Nanobody design against an acyl carrier protein from Hyphomicrobiales

Target sequence: MTESPDPERTIAKIIGEQLGHDPEKITTQTTLDSLGVNSLELVEIIMTIEEEYDIAIDIDTVSAADSIKTVGDLLELGKSMGIGTQ

Starting nanobody, numbered sequentially along the chain: EVQLQASGGGLVQAGGSLRLSCAASGRNFRIILSAWFRQAPGKEREFVTAIYWRTGRTSYTDSVKGRFTISRDNAKNTVYLEMNSLKPEDTAVYYCATSADVYDEDTDEWVGNDYWGQGTQVTVSS

In silico complex, binder last:
């Protein structure tokens, strides 16, 4: 088995498994709209990322959704909250 | 299939308290996350709080931090929202929502889905 510290792949796996999409087809340019993410699913994705990395993500910022449109946007938000500084 | 039944709403004076409950029922399901959303008249539905069932990790929107507490009872498949120091701005219909896996006996697989309760009115008078 392989441990992967790559946050992009880990987040893609979280999203894919949660929404029923193939993680290998999810890239930083994949839009949340194209994945059909609703507000509950977004909260679940965020909290799963928080659990995976033991970080706090500002759900109010994500729920506003005006600056978070792609998987890449989620990744950058997570990095600003501590992903990848361990 | 999972059904959610929310209860506990009502009319309360500002500064008062209410406790909402949301019970999940069904066959062969596991709750992953439960959340409360609310919708005030003329506004879009907004996130209030959530709890991740495996670990108990919680999240709260800023406007309710320190006043609201989410909790769960694993044995009863029930999530609670304890609301204290209520303000007129908290007036809304409160919806519980649950992300859960349901076991499909025909395919021998767990299938994830989202479930929503009917909502319960909370009115806070000034």
């Amino acid at each position: 088995m392989t441990e992967s510290p790559d946050p992009e792949r880990t987040i893609a796996k979280i999203i894919g498994e949660q929404l029923g999409h193939d993680p290998e087809k999810i890239t930083t340019q994949t839009t949340l709209d194209s994945l059909g993410v609703n507000s509950l699913e977004l909260v679940e994705i965020i909290m799963t990322i928080e659990e995976e990395y033991d970080i706090a993500i500002d759900i109010d910022t994500v729920s506003a959704a005006d600056s978070i449109k792609t998987v890449g946007d989620l990744l950058e938000l997570g990095k600003s909250m501590g992903i990848g500084t361990q | 299939e999972v059904q959610l039944q929310a209860s506990g709403g009502g009319l309360v004076q500002a500064g008062g308290s209410l406790r909402l409950s949301c019970a999940a029922s069904g066959r062969n399901f596991r709750i992953i996350l439960s959340a409360w959303f609310r919708q005030a008249p003329g506004k879009e539905r907004e996130f209030v709080t959530a709890i991740y069932w495996r670990t108990g990790r919680t999240s709260y929107t800023d406007s309710v931090k320190g006043r609201f507490t989410i909790s769960r009872d694993n044995a009863k498949n029930t999530v609670y929202l304890e609301m204290n120091s209520l303000k007129p701005e908290d007036t809304a219909v409160y919806y519980c929502a649950t992300s859960a896996d349901v076991y499909d006996e025909d395919t021998d697989e767990w299938v994830g889905n989202d479930y929503w309760g009917q909502g319960t009115q909370v009115t806070v008078s000034s």

All structures and outcomes below were predicted by computer, and none was measured in an experiment.

Step 1. A50P, Y52W and S59R changed the nanobody's CDR2. Ala50 and Ser59 had rested on the target's Met47, while Tyr52 only grazed Met47, Thr48 and Glu51. Relative to the starting design, the set was predicted to be harmful. Arg59 gained a salt bridge to target Glu50, and Pro50 and Trp52 both met Met47, but the nanobody's Leu33 lost target Val43 and its Thr55 lost Glu51. The bulkier side chains may have shifted the loop.

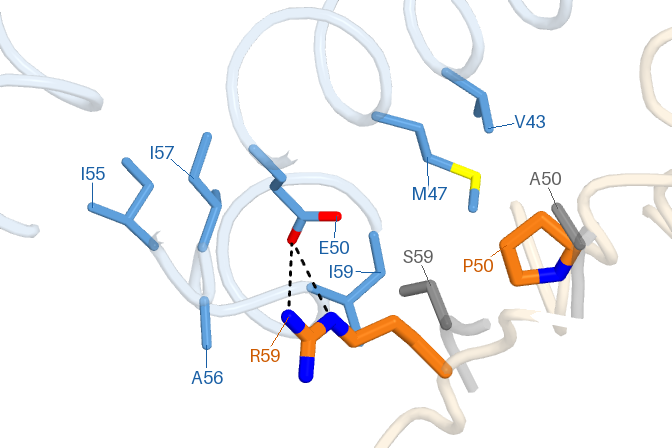
S59R and A50P near target Val43, Met47, Glu50 and Ile59, with old side chains in gray, new ones in orange and target residues in blue. Only one of the repeated predictions is pictured each time, with dashes for its possible hydrogen bonds; the discussion ignores those that don't recur across predictions.

Step 2. Y52E, T55S and S59D also fell in CDR2, where Tyr52 had brushed the target, Thr55 had hydrogen-bonded to its Glu51 and Ser59 had touched its Met47. Predicted to be helpful, these swaps gave the best design so far. Glu52 and Ser55 made only faint contact, whereas Asp59 packed against target Met47 and Ile59. That added packing may have outweighed the nearby like charge of Glu50, though the swaps were not separated here.

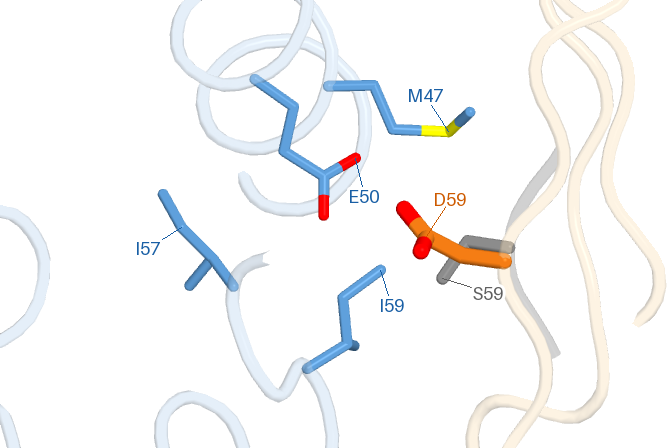
S59D beside target Met47, Glu50, Ile57 and Ile59.

Step 3. D59S alone restored serine where Asp59 had lain against target Met47 and Ile59. The reversal was predicted to be harmful and was dropped. Ser59 kept only Met47, and the nanobody's Arg57 lost its salt bridge to target Asp54. In this background, aspartate apparently earned its place despite the acidic surroundings, perhaps by reaching farther across the surface.

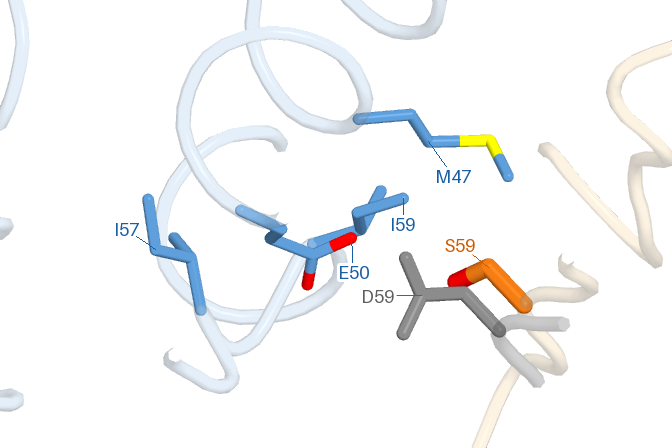
D59S with target Met47, Glu50, Ile57 and Ile59.

Step 4. E52L and R57K in CDR2 came with A97M in CDR3. Glu52 had skimmed target Met47, Arg57 had formed salt bridges with Glu51 and Asp54, and Ala97 had touched Leu40. The prediction was that the combination was harmful, so it was set aside. Leu52 packed against Met47 and Glu51, and Met97 stayed on Leu40, but Lys57 made neither salt bridge and the nanobody's Leu33 left Met47. Those losses may have contributed, although no single swap could be blamed.

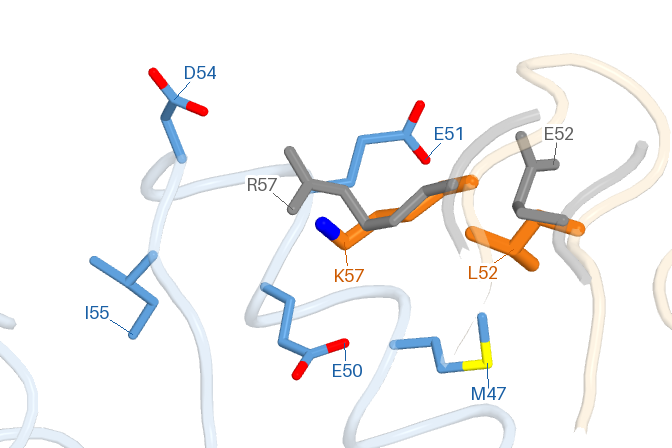
R57K and E52L near target Met47, Glu50, Glu51 and Asp54.

Step 5. L33Q, I51Q and R57K were tried together. Leu33 in CDR1 had nestled against target Val43, Glu44 and Met47, Ile51 had hardly reached Met47, and Arg57 had paired with Glu51 and Asp54. This variant was discarded, its swaps predicted to be very harmful. Gln33 retained only Glu44, Gln51 remained peripheral and Lys57 again lacked the salt bridges. A polar amide was probably a poor cover for the hydrophobic Val43 and Met47.

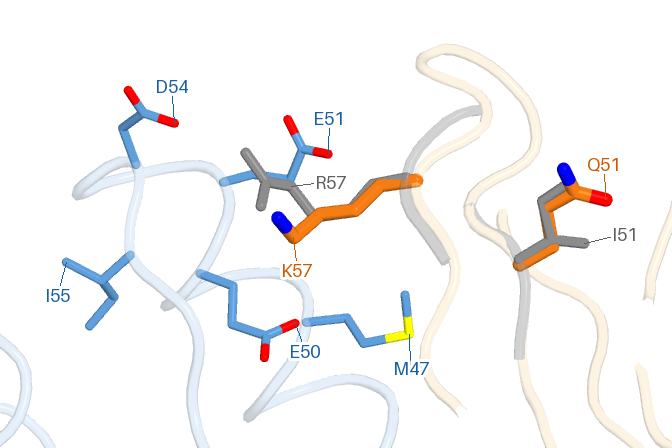
R57K and I51Q with target Met47, Glu50, Glu51 and Asp54.

Step 6. L33R, R57L and A97M replaced the leucine on target Val43, Glu44 and Met47, the arginine paired with Glu51 and Asp54, and the alanine on Leu40. Together they were predicted to be severely harmful and were not kept. The nanobody could not be placed reliably on the target, so no new contacts could be read. A long, charged side chain on the hydrophobic patch was one possible cause.

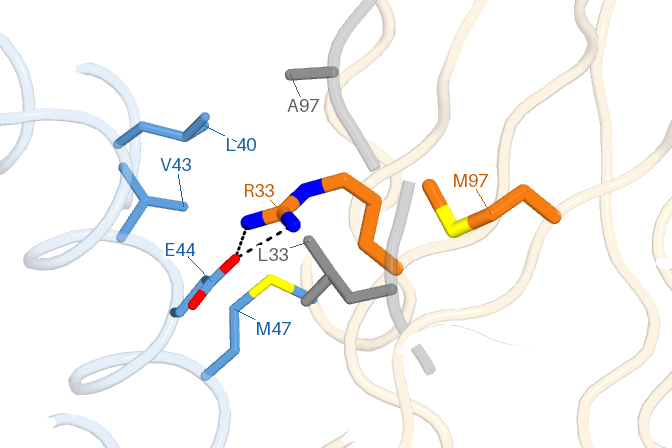
L33R and A97M with target Leu40, Val43, Glu44 and Met47.

Step 7. D59I was combined with D114N and Y115W in CDR3. Asp59 had touched target Met47 and Ile59, Asp114 had sat on Leu40 near the acidic Glu41 and Glu44, and Tyr115 had no lasting contact. The trio was predicted to be harmless but no advance, and the best design so far stood. The new isoleucine kept the aspartate's packing partners, Asn114 hydrogen-bonded to target Asn38 and Glu41, and Trp115 stayed clear. Relief of charge repulsion may have been offset by Arg57 losing target Glu50 and Asp54.

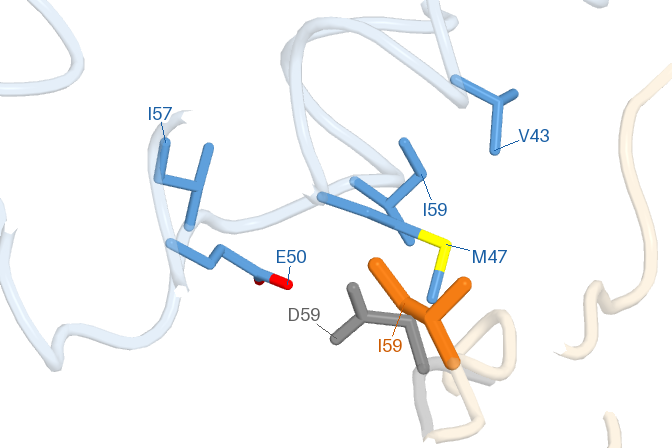
D59I among target Val43, Met47, Glu50 and Ile59.

Step 8. R57Y removed the arginine that had packed against target Met47 and Glu50 and formed salt bridges with Glu51 and Asp54. On its own, this swap was predicted to be harmful, and arginine stayed. Tyr57 lay against Met47, Glu50 and Glu51 and hydrogen-bonded to Glu50. The large, uncharged ring may have suited this acidic edge less well, though the contacts did not settle the cause.

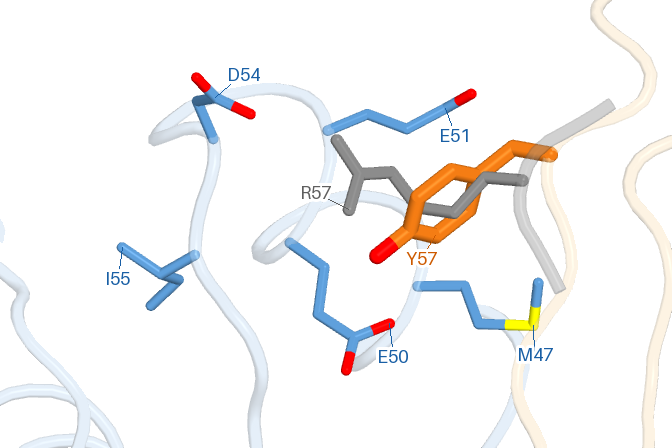
R57Y beside target Met47, Glu50, Glu51 and Asp54.

Step 9. E52K reversed the charge of a CDR2 residue that had only grazed target Met47. The swap was predicted to be helpful and was carried into the best design so far. Lys52 packed against Met47 and Glu51, hydrogen-bonded to Thr48 and took over the Glu51 salt bridge from the nanobody's Arg57. Lysine probably fitted because its carbon chain could cover the methionine while its charged tip reached the polar residues.

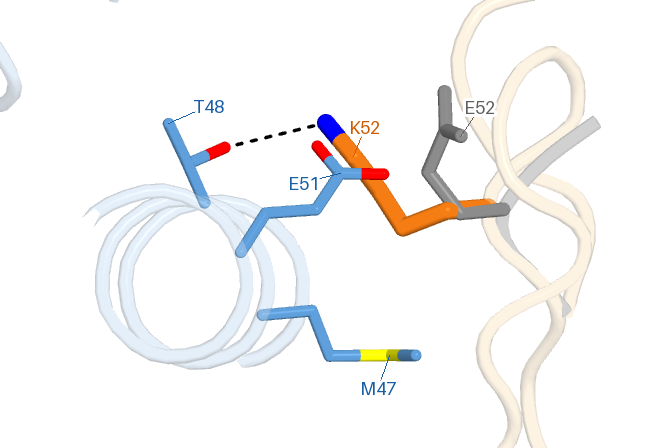
E52K with target Met47, Thr48 and Glu51.

Step 10. K52L, R57N and D114K were made together. Lys52 had bonded to target Thr48 and Glu51, Arg57 to Asp54 and the Ile55 backbone, and Asp114 to Asn38. Their joint effect was predicted to be harmful, and none was retained. Leu52 offered only packing, Asn57 hydrogen-bonded to Glu51, and Lys114 formed a salt bridge with Glu44. The new CDR3 charge pair apparently could not repay what CDR2 gave up.

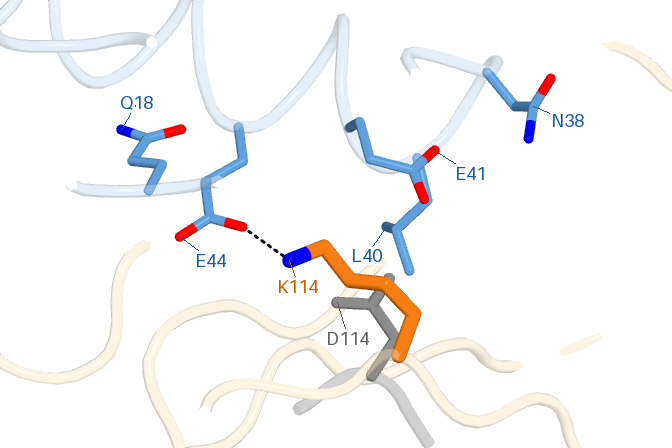
D114K near target Asn38, Leu40, Glu41 and Glu44.

Step 11. D114G removed a side chain that had hydrogen-bonded to target Asn38 and leaned on Leu40, close to Glu41 and Glu44. Losing it was predicted to be harmless, though without benefit, so Asp114 remained. Gly114 scarcely met Leu40, and the nanobody's Trp116 packed there instead. The aspartate's favorable contacts and its charge repulsion may have roughly cancelled.

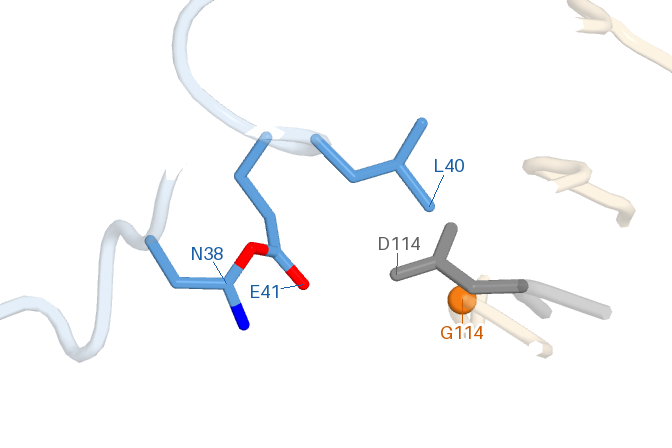
D114G with target Asn38, Leu40 and Glu41.

Step 12. R57H altered the arginine that had rested on target Glu50 and Glu51 and bonded to Asp54 and the Ile55 backbone. Histidine was predicted to be harmless here, but it did not displace the best design so far. His57 packed against Met47, Glu50 and Glu51 and hydrogen-bonded to Glu50, so the Asp54 salt bridge seemed dispensable. Tyrosine had made the same contacts and fared worse, possibly because it was larger or because Lys52 was not yet present.

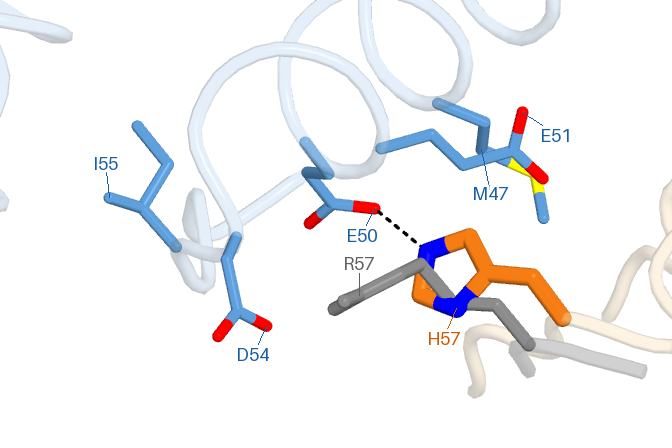
R57H beside target Met47, Glu50, Glu51 and Asp54.

Step 13. D59H replaced the aspartate lying on target Met47 and Ile59 next to Glu50. The change was rejected, having been predicted to be harmful. His59 kept the packing and added hydrogen bonds to target Glu50 and the Ile57 backbone, but the nanobody's Ala50 lost Met47 and its Arg57 lost Glu51. The ring may have crowded its neighbors, although the contacts gave no clear explanation.

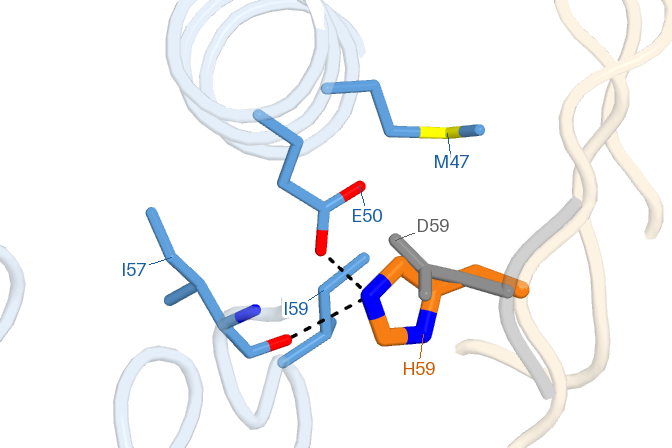
D59H with target Met47, Glu50, Ile57 and Ile59.

Step 14. K52Y brought back the starting residue in place of the lysine that had covered target Met47 and bonded to Thr48 and Glu51. The return to tyrosine was predicted to be harmful, and lysine was kept. Tyr52 packed against Met47 and Glu51 but made neither polar link, while Arg57 regained the Glu51 salt bridge. This suggested that lysine's value lay in its charged tip more than in packing alone.

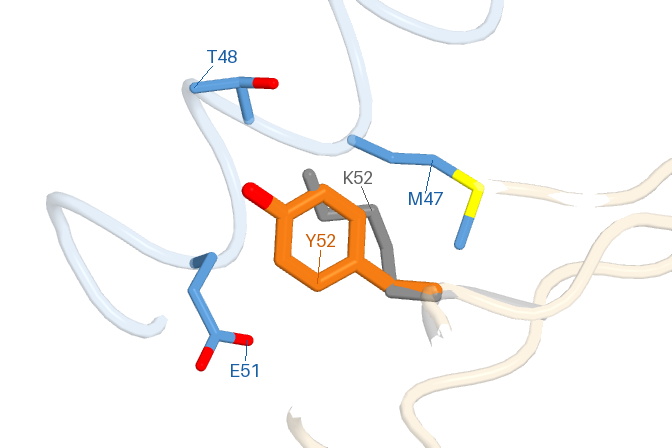
K52Y near target Met47, Thr48 and Glu51.

Step 15. L33Y, D59H and D114Q touched each of the CDRs. Leu33 had covered target Val43, Glu44 and Met47, Asp59 had met Met47 and Ile59, and Asp114 had contacted Asn38 and Leu40. Predicted to be highly harmful, the set was abandoned. No dependable arrangement of the complex emerged. His59 alone had done less damage and position 114 had been tolerant, so suspicion fell on the bulk of Tyr33, without proof.

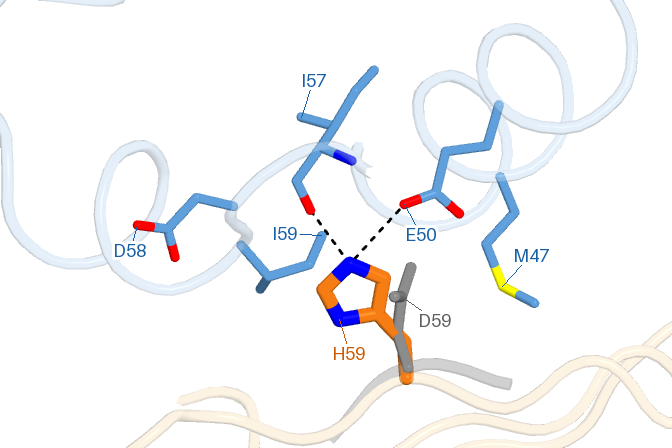
D59H with target Met47, Glu50, Asp58 and Ile59.

Step 16. T98S trimmed a CDR3 residue that had only brushed target Leu40. This was predicted to be harmless, with no gain, and was not adopted. Ser98 was just as marginal, suggesting that the missing methyl group had contributed little to the interface.

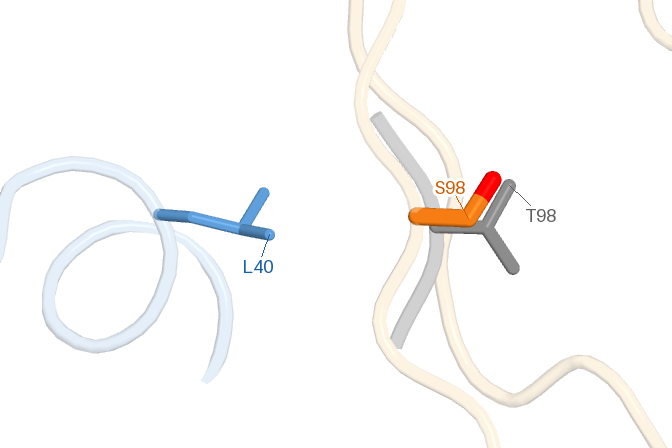
T98S next to target Leu40.

Step 17. D59S was joined by N113K and D114A. Asp59 had packed against target Met47 and Ile59, Asn113 had made no steady contact, and Asp114 had touched Asn38 and Leu40. Overall the swaps were predicted to be harmless, leaving the best design so far in place. Ser59 kept only Met47, Lys113 stayed off the target and Ala114 skimmed Leu40 and Glu41. Since D59S alone had hurt earlier, a more positive charge facing this acidic target may have compensated.

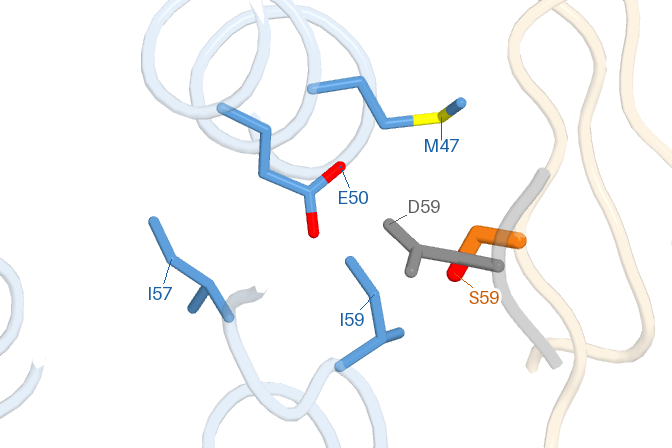
D59S beside target Met47, Glu50, Ile57 and Ile59.

The best design overall came from step 9 and differed from the start by Y52K, T55S and S59D. It was predicted to be far better than the starting nanobody, with a confidently modelled interface.

Final sequence: EVQLQASGGGLVQAGGSLRLSCAASGRNFRIILSAWFRQAPGKEREFVTAIKWRSGRTDYTDSVKGRFTISRDNAKNTVYLEMNSLKPEDTAVYYCATSADVYDEDTDEWVGNDYWGQGTQVTVSS

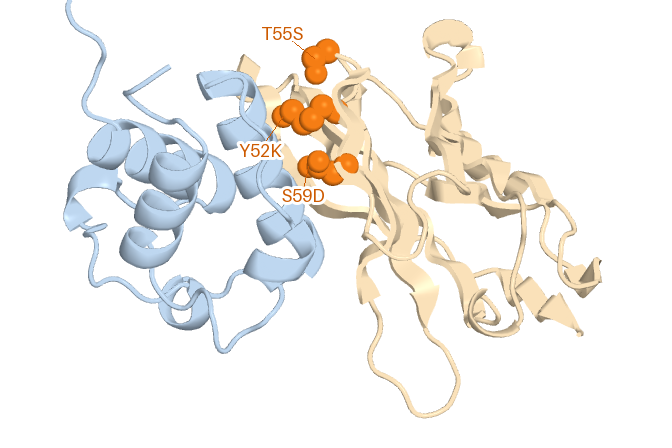
The whole final complex, with the target in pale blue, the nanobody in pale orange and side chains that differ from the start as orange spheres.

The predictions favored a binder that covers the target's hydrophobic Leu40, Val43, Met47 and Ile59 and meets the surrounding acidic residues with well-placed polar groups. The nanobody's Leu33, Phe37, Phe47, Ala50 and Ala97 supplied that cover, while Ser99 hydrogen-bonded to target Glu44, and Thr61 and the Asp62 backbone to target Asp60. Leu33 looked especially worth keeping: every variant with a polar, charged or aromatic residue there fared far worse, although each carried other swaps.

In CDR2, the predictions favored lysine at 52, long enough to cross target Met47 and positively charged to pair with Glu51. Position 57 did best with arginine, with histidine about equal. Position 59 seemed to suit a medium-sized side chain reaching target Met47 and Ile59, with aspartate preferred to serine or histidine and isoleucine tolerated in combination. Ser55 was never tested alone, and positions 98 and 114 accepted smaller residues without gain. The predictions argued against tyrosine at 52 or 57, against extra bulk at 59, and against assuming that a new salt bridge or hydrogen bond will help when neighboring contacts are lost.